# Design review of a minibinder against a bacterial DUF6957 domain-containing protein

Target sequence: MKELHEITDLLYGDGKPMSGSKVGQDEAVRIVRERHPYAEYCLVSNWRWLDLDVTQEQRDELVRTNRQPVVIYAHTVIYDSQRKWDVGDFVRTSYLHKFEDDFIFQTLNTIYILIGDGIRTKTSLENLGRIF

Starting minibinder, 93 residues: MSPKEERAALKEAQEDAESLRSLYEVVRDSAERANRRHGVPAPEVARDLALLEGYIARIEVAIAARDFKTANALIKEMFNVAMGLVDKYKKYL

The two are predicted to dock like this:
């Protein structure tokens, strides 16, 4: 069933290998807390970097609001400083604001620390919206 | 059905069933969060998940019997039910 596979490929399909943090969790947290001492942060693993296929109008709106057409979907929350997510929960981030050092995925509200390797793939806002 | 056609039908049904299991996991994870975080009653979540689990079991039986007409009808039904439950639980994300 083609439609079924389009939906499940978003979360489980093939993609380009992408490296996250090269340092351990404690060191990654230390770096983030040093640079962003008042920011909330969330450690995630089994993460997917989703490049969003958006219209020019949508892209312009994101740029005006200091955002980029990228989100992370992570199958596993390791730790959330706000306790908004439980350990082991999945999370889909809001749009990317700033990406630092290959593992610091900063949104306007929260810093997501990308632990281990992940997958990079492209999807549409339509496909993302069918799940989220 | 020729042997080649049977192998293709079996492969397609097995791939669809595996994808439906993945979609079930999405619903389950969302529904369990709805229970833990948003007060959706545990019996309601259990009924919704049991419905999908029932489809999975029936599809597996149909595939084992090589009854692809039944399997493919159930696959389509389960997909529609699961997407309805995705919509139901997405408001808790």
């Amino acid at each position: 069933m083609k439609e079924l596979h389009e939906i499940t490929d978003l979360l489980y399909g093939d993609g380009k290998p992408m490296s996250g943090s090269k340092v351990g969790q404690d060191e990654a947290v230390r770096i983030v807390r040093e640079r962003h001492p008042y920011a909330e942060y969330c450690l995630v693993s089994n993460w997917r970097w989703l490049d969003l296929d958006v219209t020019q109008e949508q892209r312009d709106e994101l740029v005006r609001t200091n955002r980029q057409p990228v989100v992370i979907y992570a199958h596993t929350v390791i730790y959330d400083s706000q306790r908004k997510w439980d350990v082991g929960d999945f999370v889909r981030t809001s749009y990317l604001h700033k990406f630092e050092d290959d593992f610091i995925f900063q949104t306007l509200n929260t810093i997501y620390i990308l632990i281990g390797d992940g997958i990079r793939t492209k999807t549409s806002l339509e496909n993302l919206g069918r799940i989220f | 059905m020729s042997p080649k056609e049977e192998r293709a039908a079996l492969k397609e049904a097995q791939e669809d069933a595996e994808s439906l299991r993945s979609l079930y996991e999405v619903v389950r994870d969302s529904a369990e969060r709805a229970n833990r975080r948003h007060g959706v009653p545990a019996p309601e979540v259990a009924r919704d998940l049991a419905l999908l689990e029932g489809y999975i079991a029936r599809i597996e039986v149909a595939i084992a019997a090589r009854d692809f007409k039944t399997a493919n009808a159930l696959i389509k039904e389960m997909f529609n039910v699961a997407m309805g439950l995705v919509d139901k639980y997405k408001k808790y994300l």

The site has three parts. The target's N-terminal stretch presents M1, L4, I7, L11 and Y12 among the polar E3, H5 and T8. A loop from R83 to F90 pairs aromatic W85 and F90 with acidic D86 and D89, and the C-terminal G129 to F132 add more nonpolar surface. The binder's first helix spans the N-terminal stretch and the loop, while its third helix and tail run from the target's N-terminus to its C-terminus.

All structures and binding effects here are computed predictions, not measurements. Each mutant is compared with the baseline, the best design up to that point.

## S30->G and R33->Q

S30->G with R33->Q is predicted to impair binding severely. In the binder's first helix, R33 lies against target W85 and F90, forms a salt bridge with D89 and hydrogen-bonds to the F90 backbone. The shorter, neutral glutamine keeps none of this. Glycine replaces a serine that only grazes the target, but it may loosen the helix, so either mutation could contribute. The start remains the baseline.

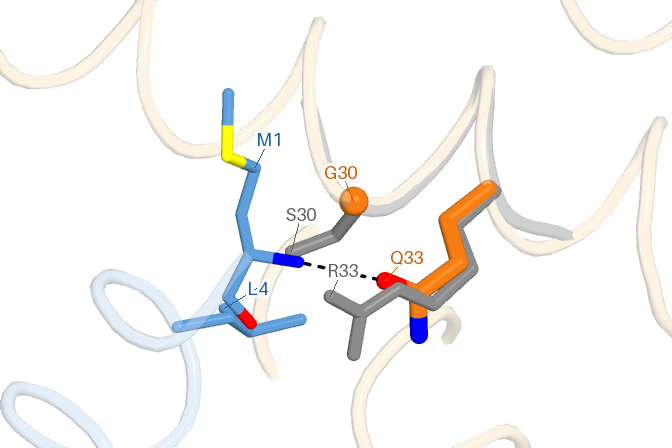
R33->Q and S30->G near target M1 and L4, with the old binder laid onto the new pose, old side chains gray, new ones orange and target residues blue. In every panel, a dashed line is a polar contact in that particular model; a bond that most other predictions lack is treated as absent in the text.

## D29->E and L93->V

Together, D29->E and L93->V are predicted to impair binding, and neither is kept. Binder residue 29 still meets target F90, and the tail valine still touches F90 and F132, while binder S19 loses its hydrogen bond to target H5. With the mutated positions keeping their partners, the contacts offer little explanation.

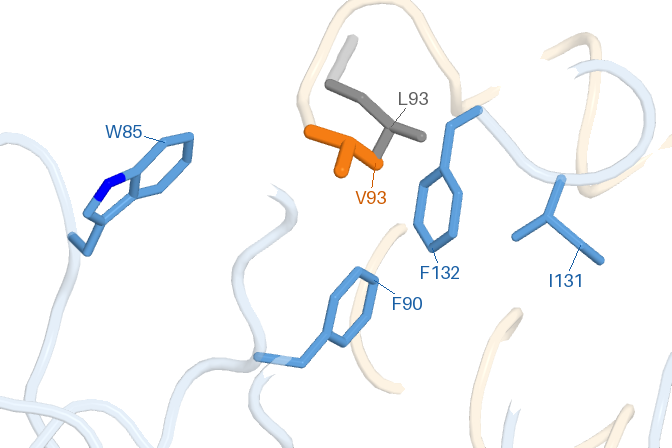
L93->V beside target W85, F90, I131 and F132.

## E15->D, E25->M and L93->Q

Combining E15->D, E25->M and L93->Q is predicted to impair binding greatly, so the baseline stands. Beforehand, the two binder glutamates only brush target H5 and Y12, and L93 rests on target F90 and F132. The mutant cannot be placed reliably on the target, which leaves the cause open.

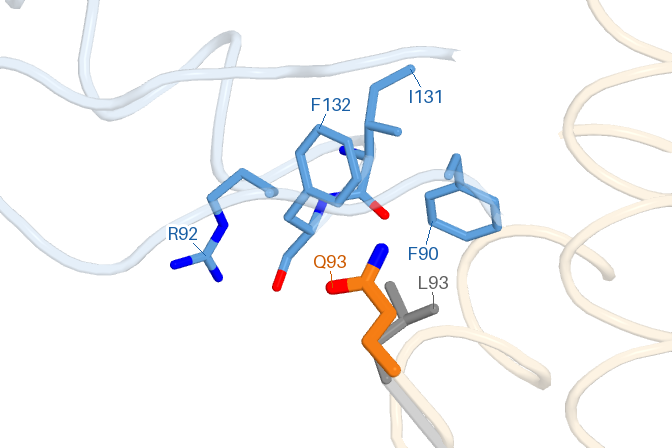
L93->Q, with the mutant laid onto the earlier pose, near target F90, R92, I131 and F132.

## E15->D, S19->A and L93->Q

The mutant with E15->D, S19->A and L93->Q is predicted to improve binding and becomes the baseline. Binder A19 gives up the serine's hydrogen bond to target H5 but stays against L4 and T8. Binder Q93 retains the leucine's partners and adds a hydrogen bond to the target I131 backbone, while binder D15 remains peripheral. Only positions 19 and 25 differ from the preceding mutant, suggesting that a small, helix-favoring alanine may suit this spot.

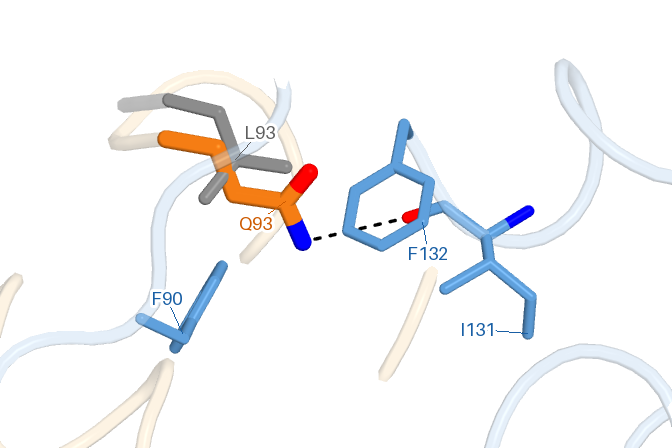
L93->Q alongside target F90, I131 and F132.

## R36->Y and K76->V

R36->Y plus K76->V is predicted to improve binding, and both carry forward. At binder position 36, salt bridges to target D86 and D89 give way to a tyrosine lying against D86. Position 76, in the third helix, skims target M1 with either side chain. Binder S22 gains contact with target T8, but the contacts do not clearly account for the improvement.

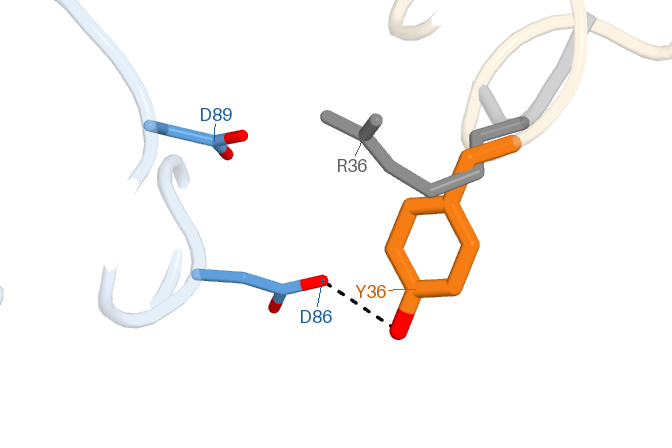
R36->Y facing target D86 and D89.

## F79->I, M83->W and Q93->I

F79->I, M83->W and Q93->I are predicted to impair binding sharply and are dropped. In the binder's third helix, F79 spans target M1, E3, L4 and I7, whereas isoleucine reaches only M1 and L4. Binder W83 keeps target I7 and adds R130, and binder I93 cannot hydrogen-bond to the target I131 backbone as glutamine does. Losing the broad phenyl ring is a plausible cause, though the tryptophan's bulk may also matter.

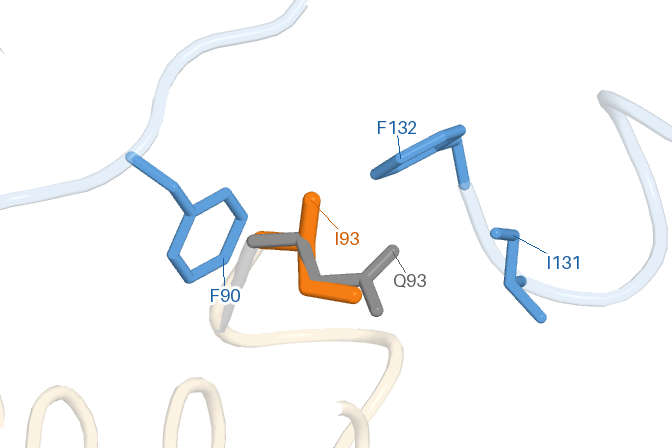
Q93->I next to target F90, I131 and F132.

## E25->M and V26->I

The pair E25->M and V26->I is predicted to improve binding, giving a new baseline. Binder V26 hardly reaches target L11, Y12 and I131, while isoleucine, one carbon larger, settles against them. Binder M25 trades a hydrogen bond to target Y12 for nonpolar contact with it. Fuller coverage of this hydrophobic patch probably helps, and the result shows that M25 is acceptable in this background.

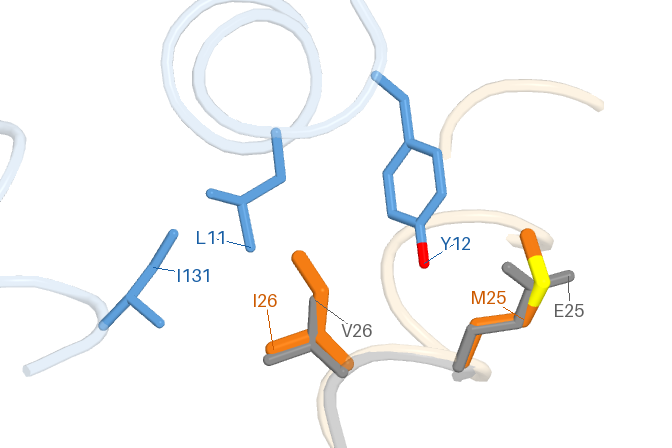
V26->I and E25->M with target L11, Y12 and I131.

## E12->I, I26->T and R33->K

Introducing E12->I, I26->T and R33->K is predicted to impair binding heavily, and none is retained. No dependable pose emerges, so any explanation rests on the old contacts. Binder E12 is marginal, near target M1. Threonine would put a hydroxyl against target L11, Y12 and I131, and lysine lacks the flat guanidinium group that may suit target W85 and F90.

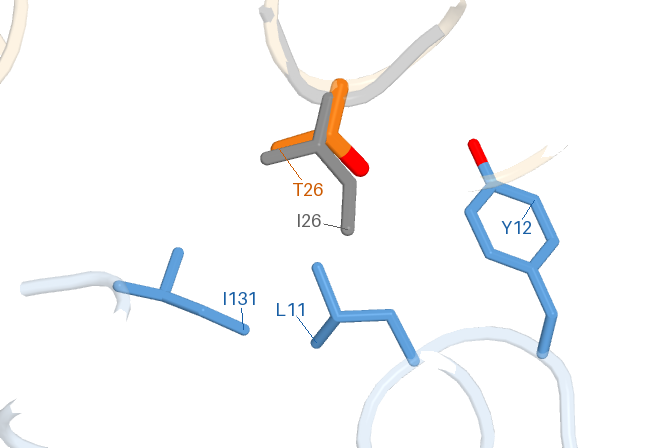
I26->T, with the mutant superimposed on the earlier pose, beside target L11, Y12 and I131.

## A19->I and L20->S

A19->I with L20->S is predicted to impair binding greatly, leaving the baseline unchanged. Binder A19 sits close against target L4, H5 and T8, and binder L20 also covers target L4. The mutant's placement is uncertain, but a branched isoleucine could crowd the target helix, while serine would remove nonpolar cover from it.

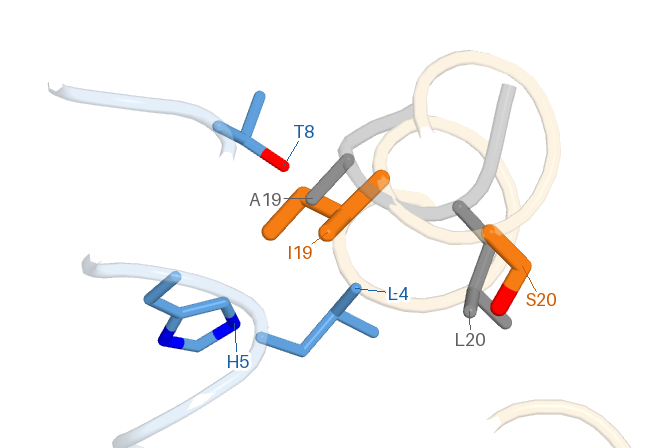
A19->I and L20->S near target L4, H5 and T8.

## P43->D and V76->K

Predicted binding is about the same with P43->D and V76->K, which are not adopted. Binder position 43, in the second helix, has no lasting target contact as either residue, and position 76 stays at the fringe of target M1. This tolerance fits their location outside the main interface.

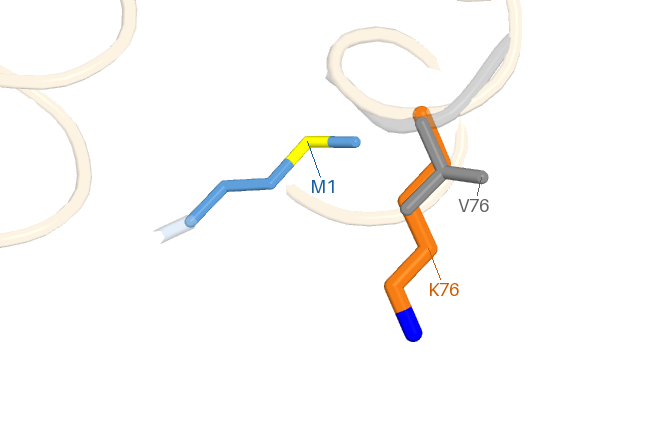
V76->K beside target M1.

## L23->I and R37->K

L23->I and R37->K together are predicted to impair binding strongly and are set aside. Binder residue 23 shifts from target L4 to I7. Binder K37 keeps the arginine's links to target D86 and the K84 backbone but loses the salt bridge to D89. Binder D16, S22 and M25 also lose packing along the target's N-terminal stretch, so the beta-branched isoleucine may be altering how the whole helix sits.

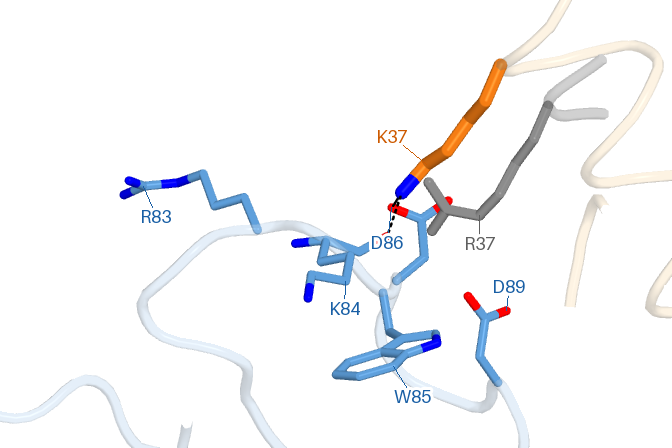
R37->K at target R83, K84, W85, D86 and D89.

## L20->K and D87->E

Pairing L20->K with D87->E is predicted to impair binding, so the baseline holds. Binder K20 only grazes target L4, which leucine covers, and binder A19 loses target T8. Binder residue 87 gives up an already faint contact with target R130. Placing a charge beside the target's hydrophobic L4 seems the likelier cost.

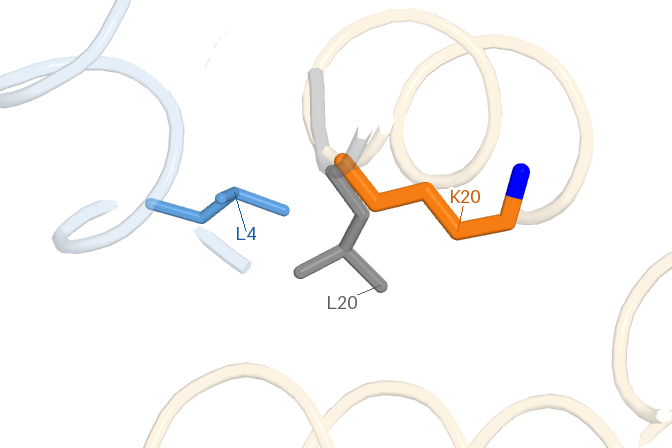
L20->K next to target L4.

## M25->F and Q93->I

M25->F and Q93->I leave predicted binding essentially unchanged and are not carried forward. Binder F25 engages target Y12 less than methionine does. Binder I93 stays on target F90 and F132 without the hydrogen bond to I131. Unless the mutations offset each other, that bond is dispensable, which points to positions 79 and 83 in the earlier mutant containing I93.

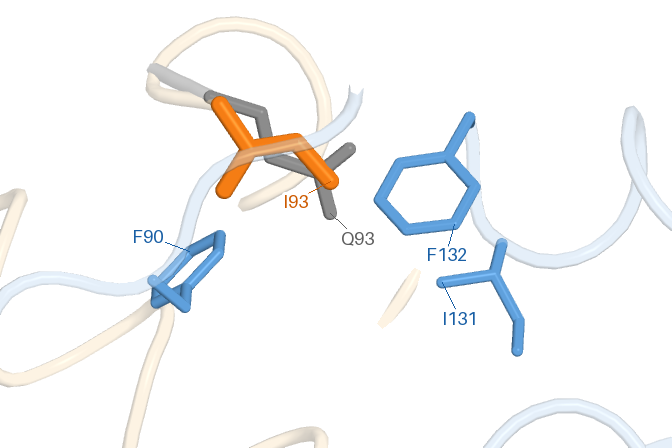
Q93->I with target F90, I131 and F132.

## S22->L, Y36->R and V76->K

The combination S22->L, Y36->R and V76->K is predicted to improve binding and takes over as the baseline. Binder L22 offers target T8 and Y12 more nonpolar surface than serine. Binder R36 restores salt bridges to target D86 and D89, where the tyrosine by now makes little contact, and binder R33 also pairs with target D89. Binder K76 stays peripheral. Positions 36 and 76 revert a previously favorable pair, so leucine may be the main contributor, although it is not tested alone.

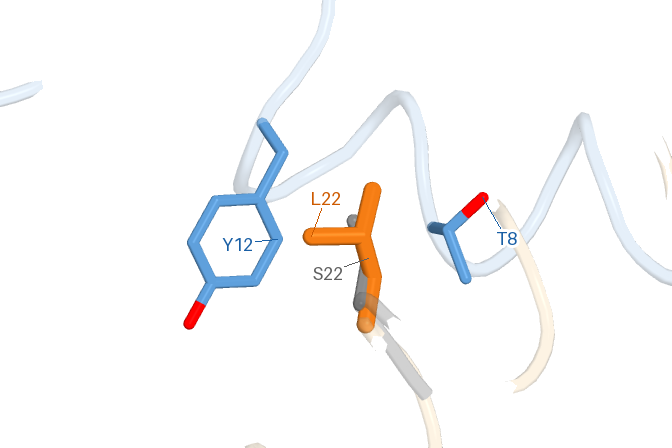
S22->L facing target T8 and Y12.

## L22->H and K90->W

L22->H and K90->W are predicted to impair binding, and both are discarded. Binder H22 still meets target T8 and Y12. In the third helix, binder W90 remains against target F132 but lacks the lysine's hydrogen bond to the G129 backbone. That lost bond may explain the decline, though histidine could also fit less well.

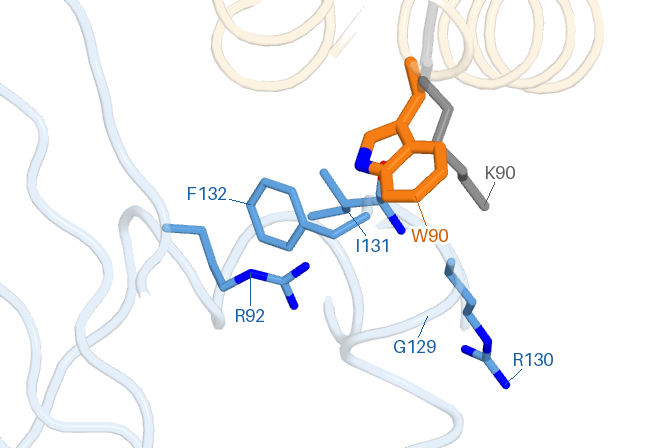
K90->W near target R92, G129, R130, I131 and F132.

## D15->E and L22->K

With D15->E and L22->K, predicted binding holds about level and the baseline is retained. Binder residue 15 just reaches target H5 at either length. Binder K22 lies along target T8 and Y12 as leucine does, perhaps using its aliphatic stem while the charged tip stays in solvent.

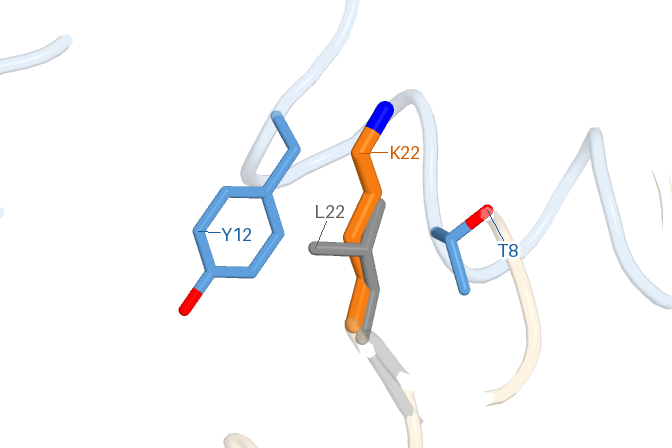
L22->K alongside target T8 and Y12.

## D16->N, L22->V and V86->L

As a set, D16->N, L22->V and V86->L are predicted to impair binding and are not kept. Binder N16 preserves hydrogen bonds to target H5 and the M1 backbone but no longer nestles against M1. Binder V22 and L86 keep their predecessors' partners. Elsewhere, binder I26 loses target I131 and binder R33 loses its salt bridge to target D89. The cost may be spread over several small shifts.

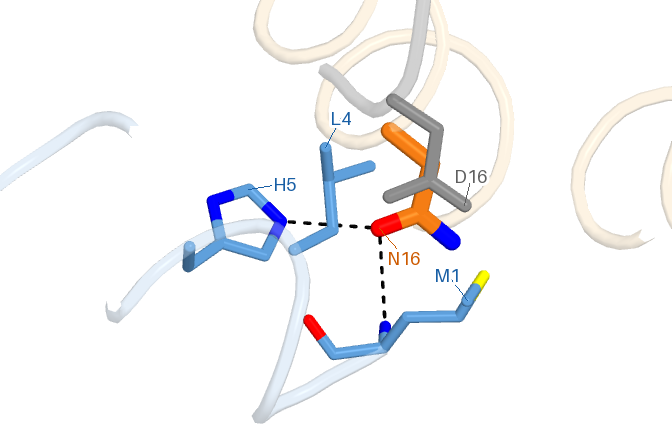
D16->N beside target M1, L4 and H5.

## L23->I and F79->Y

L23->I with F79->Y is predicted to impair binding severely, and the baseline stays. Binder I23 again moves from target L4 to I7, while binder Y79 loses target I7 and keeps M1, E3 and L4. Binder M25 and I26 both come off target Y12. The recurring shift casts suspicion on isoleucine at 23, though the added hydroxyl at 79 may share the blame.

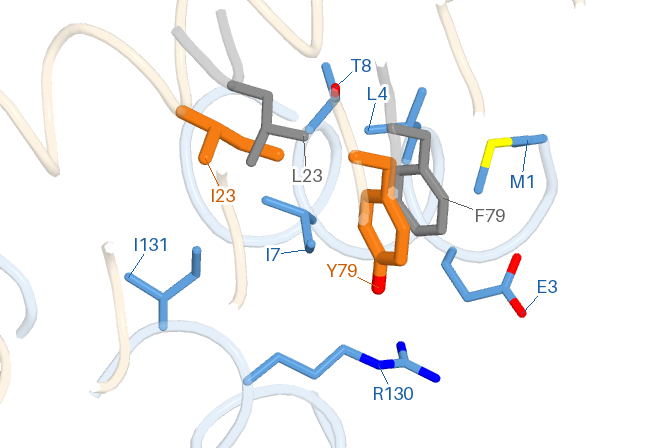
F79->Y and L23->I among target M1, E3, L4, I7, T8, R130 and I131.

## L20->E and R37->E

The mutations L20->E and R37->E are predicted to impair binding greatly and are rejected. In the baseline, binder L20 covers target L4, and binder R37 engages target D86 and the R83 backbone. The mutant has no trustworthy pose, but a charge beside a hydrophobic residue and an acid facing an acidic loop are both likely liabilities.

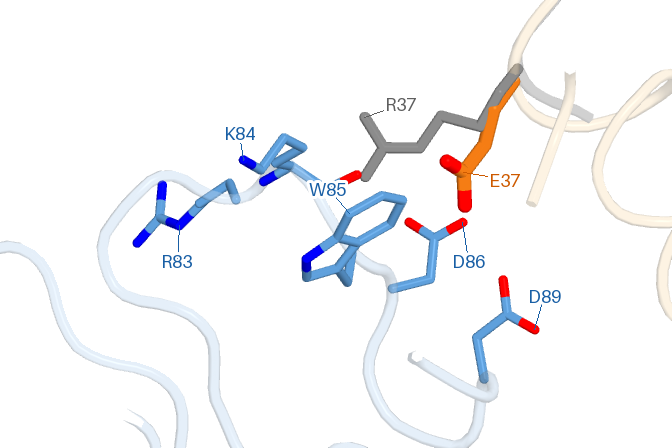
R37->E, with the mutant overlaid on the earlier pose, near target R83, K84, W85, D86 and D89.

## The best design

The best design is the baseline established by S22->L, Y36->R and V76->K. It differs from the start by E15->D, S19->A, S22->L, E25->M, V26->I and L93->Q. It is predicted to bind far better, and its interface is modelled with confidence.

Final sequence: MSPKEERAALKEAQDDAEALRLLYMIVRDSAERANRRHGVPAPEVARDLALLEGYIARIEVAIAARDFKTANALIKEMFNVAMGLVDKYKKYQ

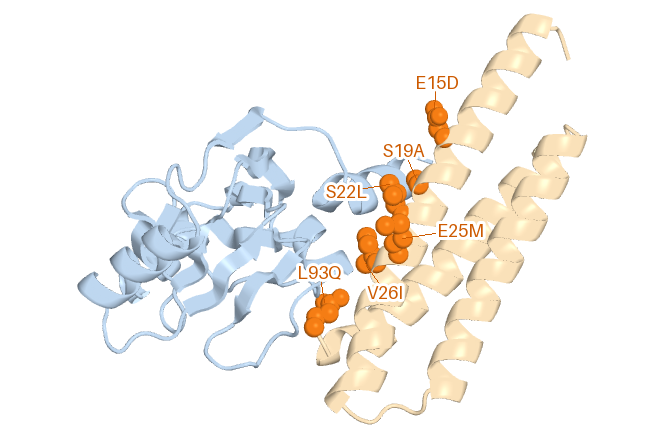
The whole final complex, with the target pale blue, the binder pale orange and side chains that differ from the start as orange spheres.

## What this target wants

Since mutations are made in groups, preferences at single positions are inferences. Along the target's N-terminal stretch, the predictions favor a closely fitted nonpolar binder face: small A19, leucines at 20 and 23 over target L4, and F79 reaching from target M1 to I7. Binder D16 adds hydrogen bonds at one end, and I26 covers target L11, Y12 and I131 at the other. Binder position 22 appears to suit a long aliphatic segment, as in leucine or lysine, with methionine acceptable at 25.

At the target's acidic loop, the predictions favor binder arginines at 33 and 37, while 36 accepts arginine or tyrosine. Against the target's C-terminus, they favor keeping binder V86 for nonpolar contact and K90 for its backbone hydrogen bond, with glutamine or isoleucine at 93. Binder positions 15, 43 and 76 appear tolerant of the substitutions tried.

The predictions argue against polar or charged residues at binder positions 20 and 26, isoleucine at 19 or 23, replacing F79, and exchanging R33 or R37, even for lysine.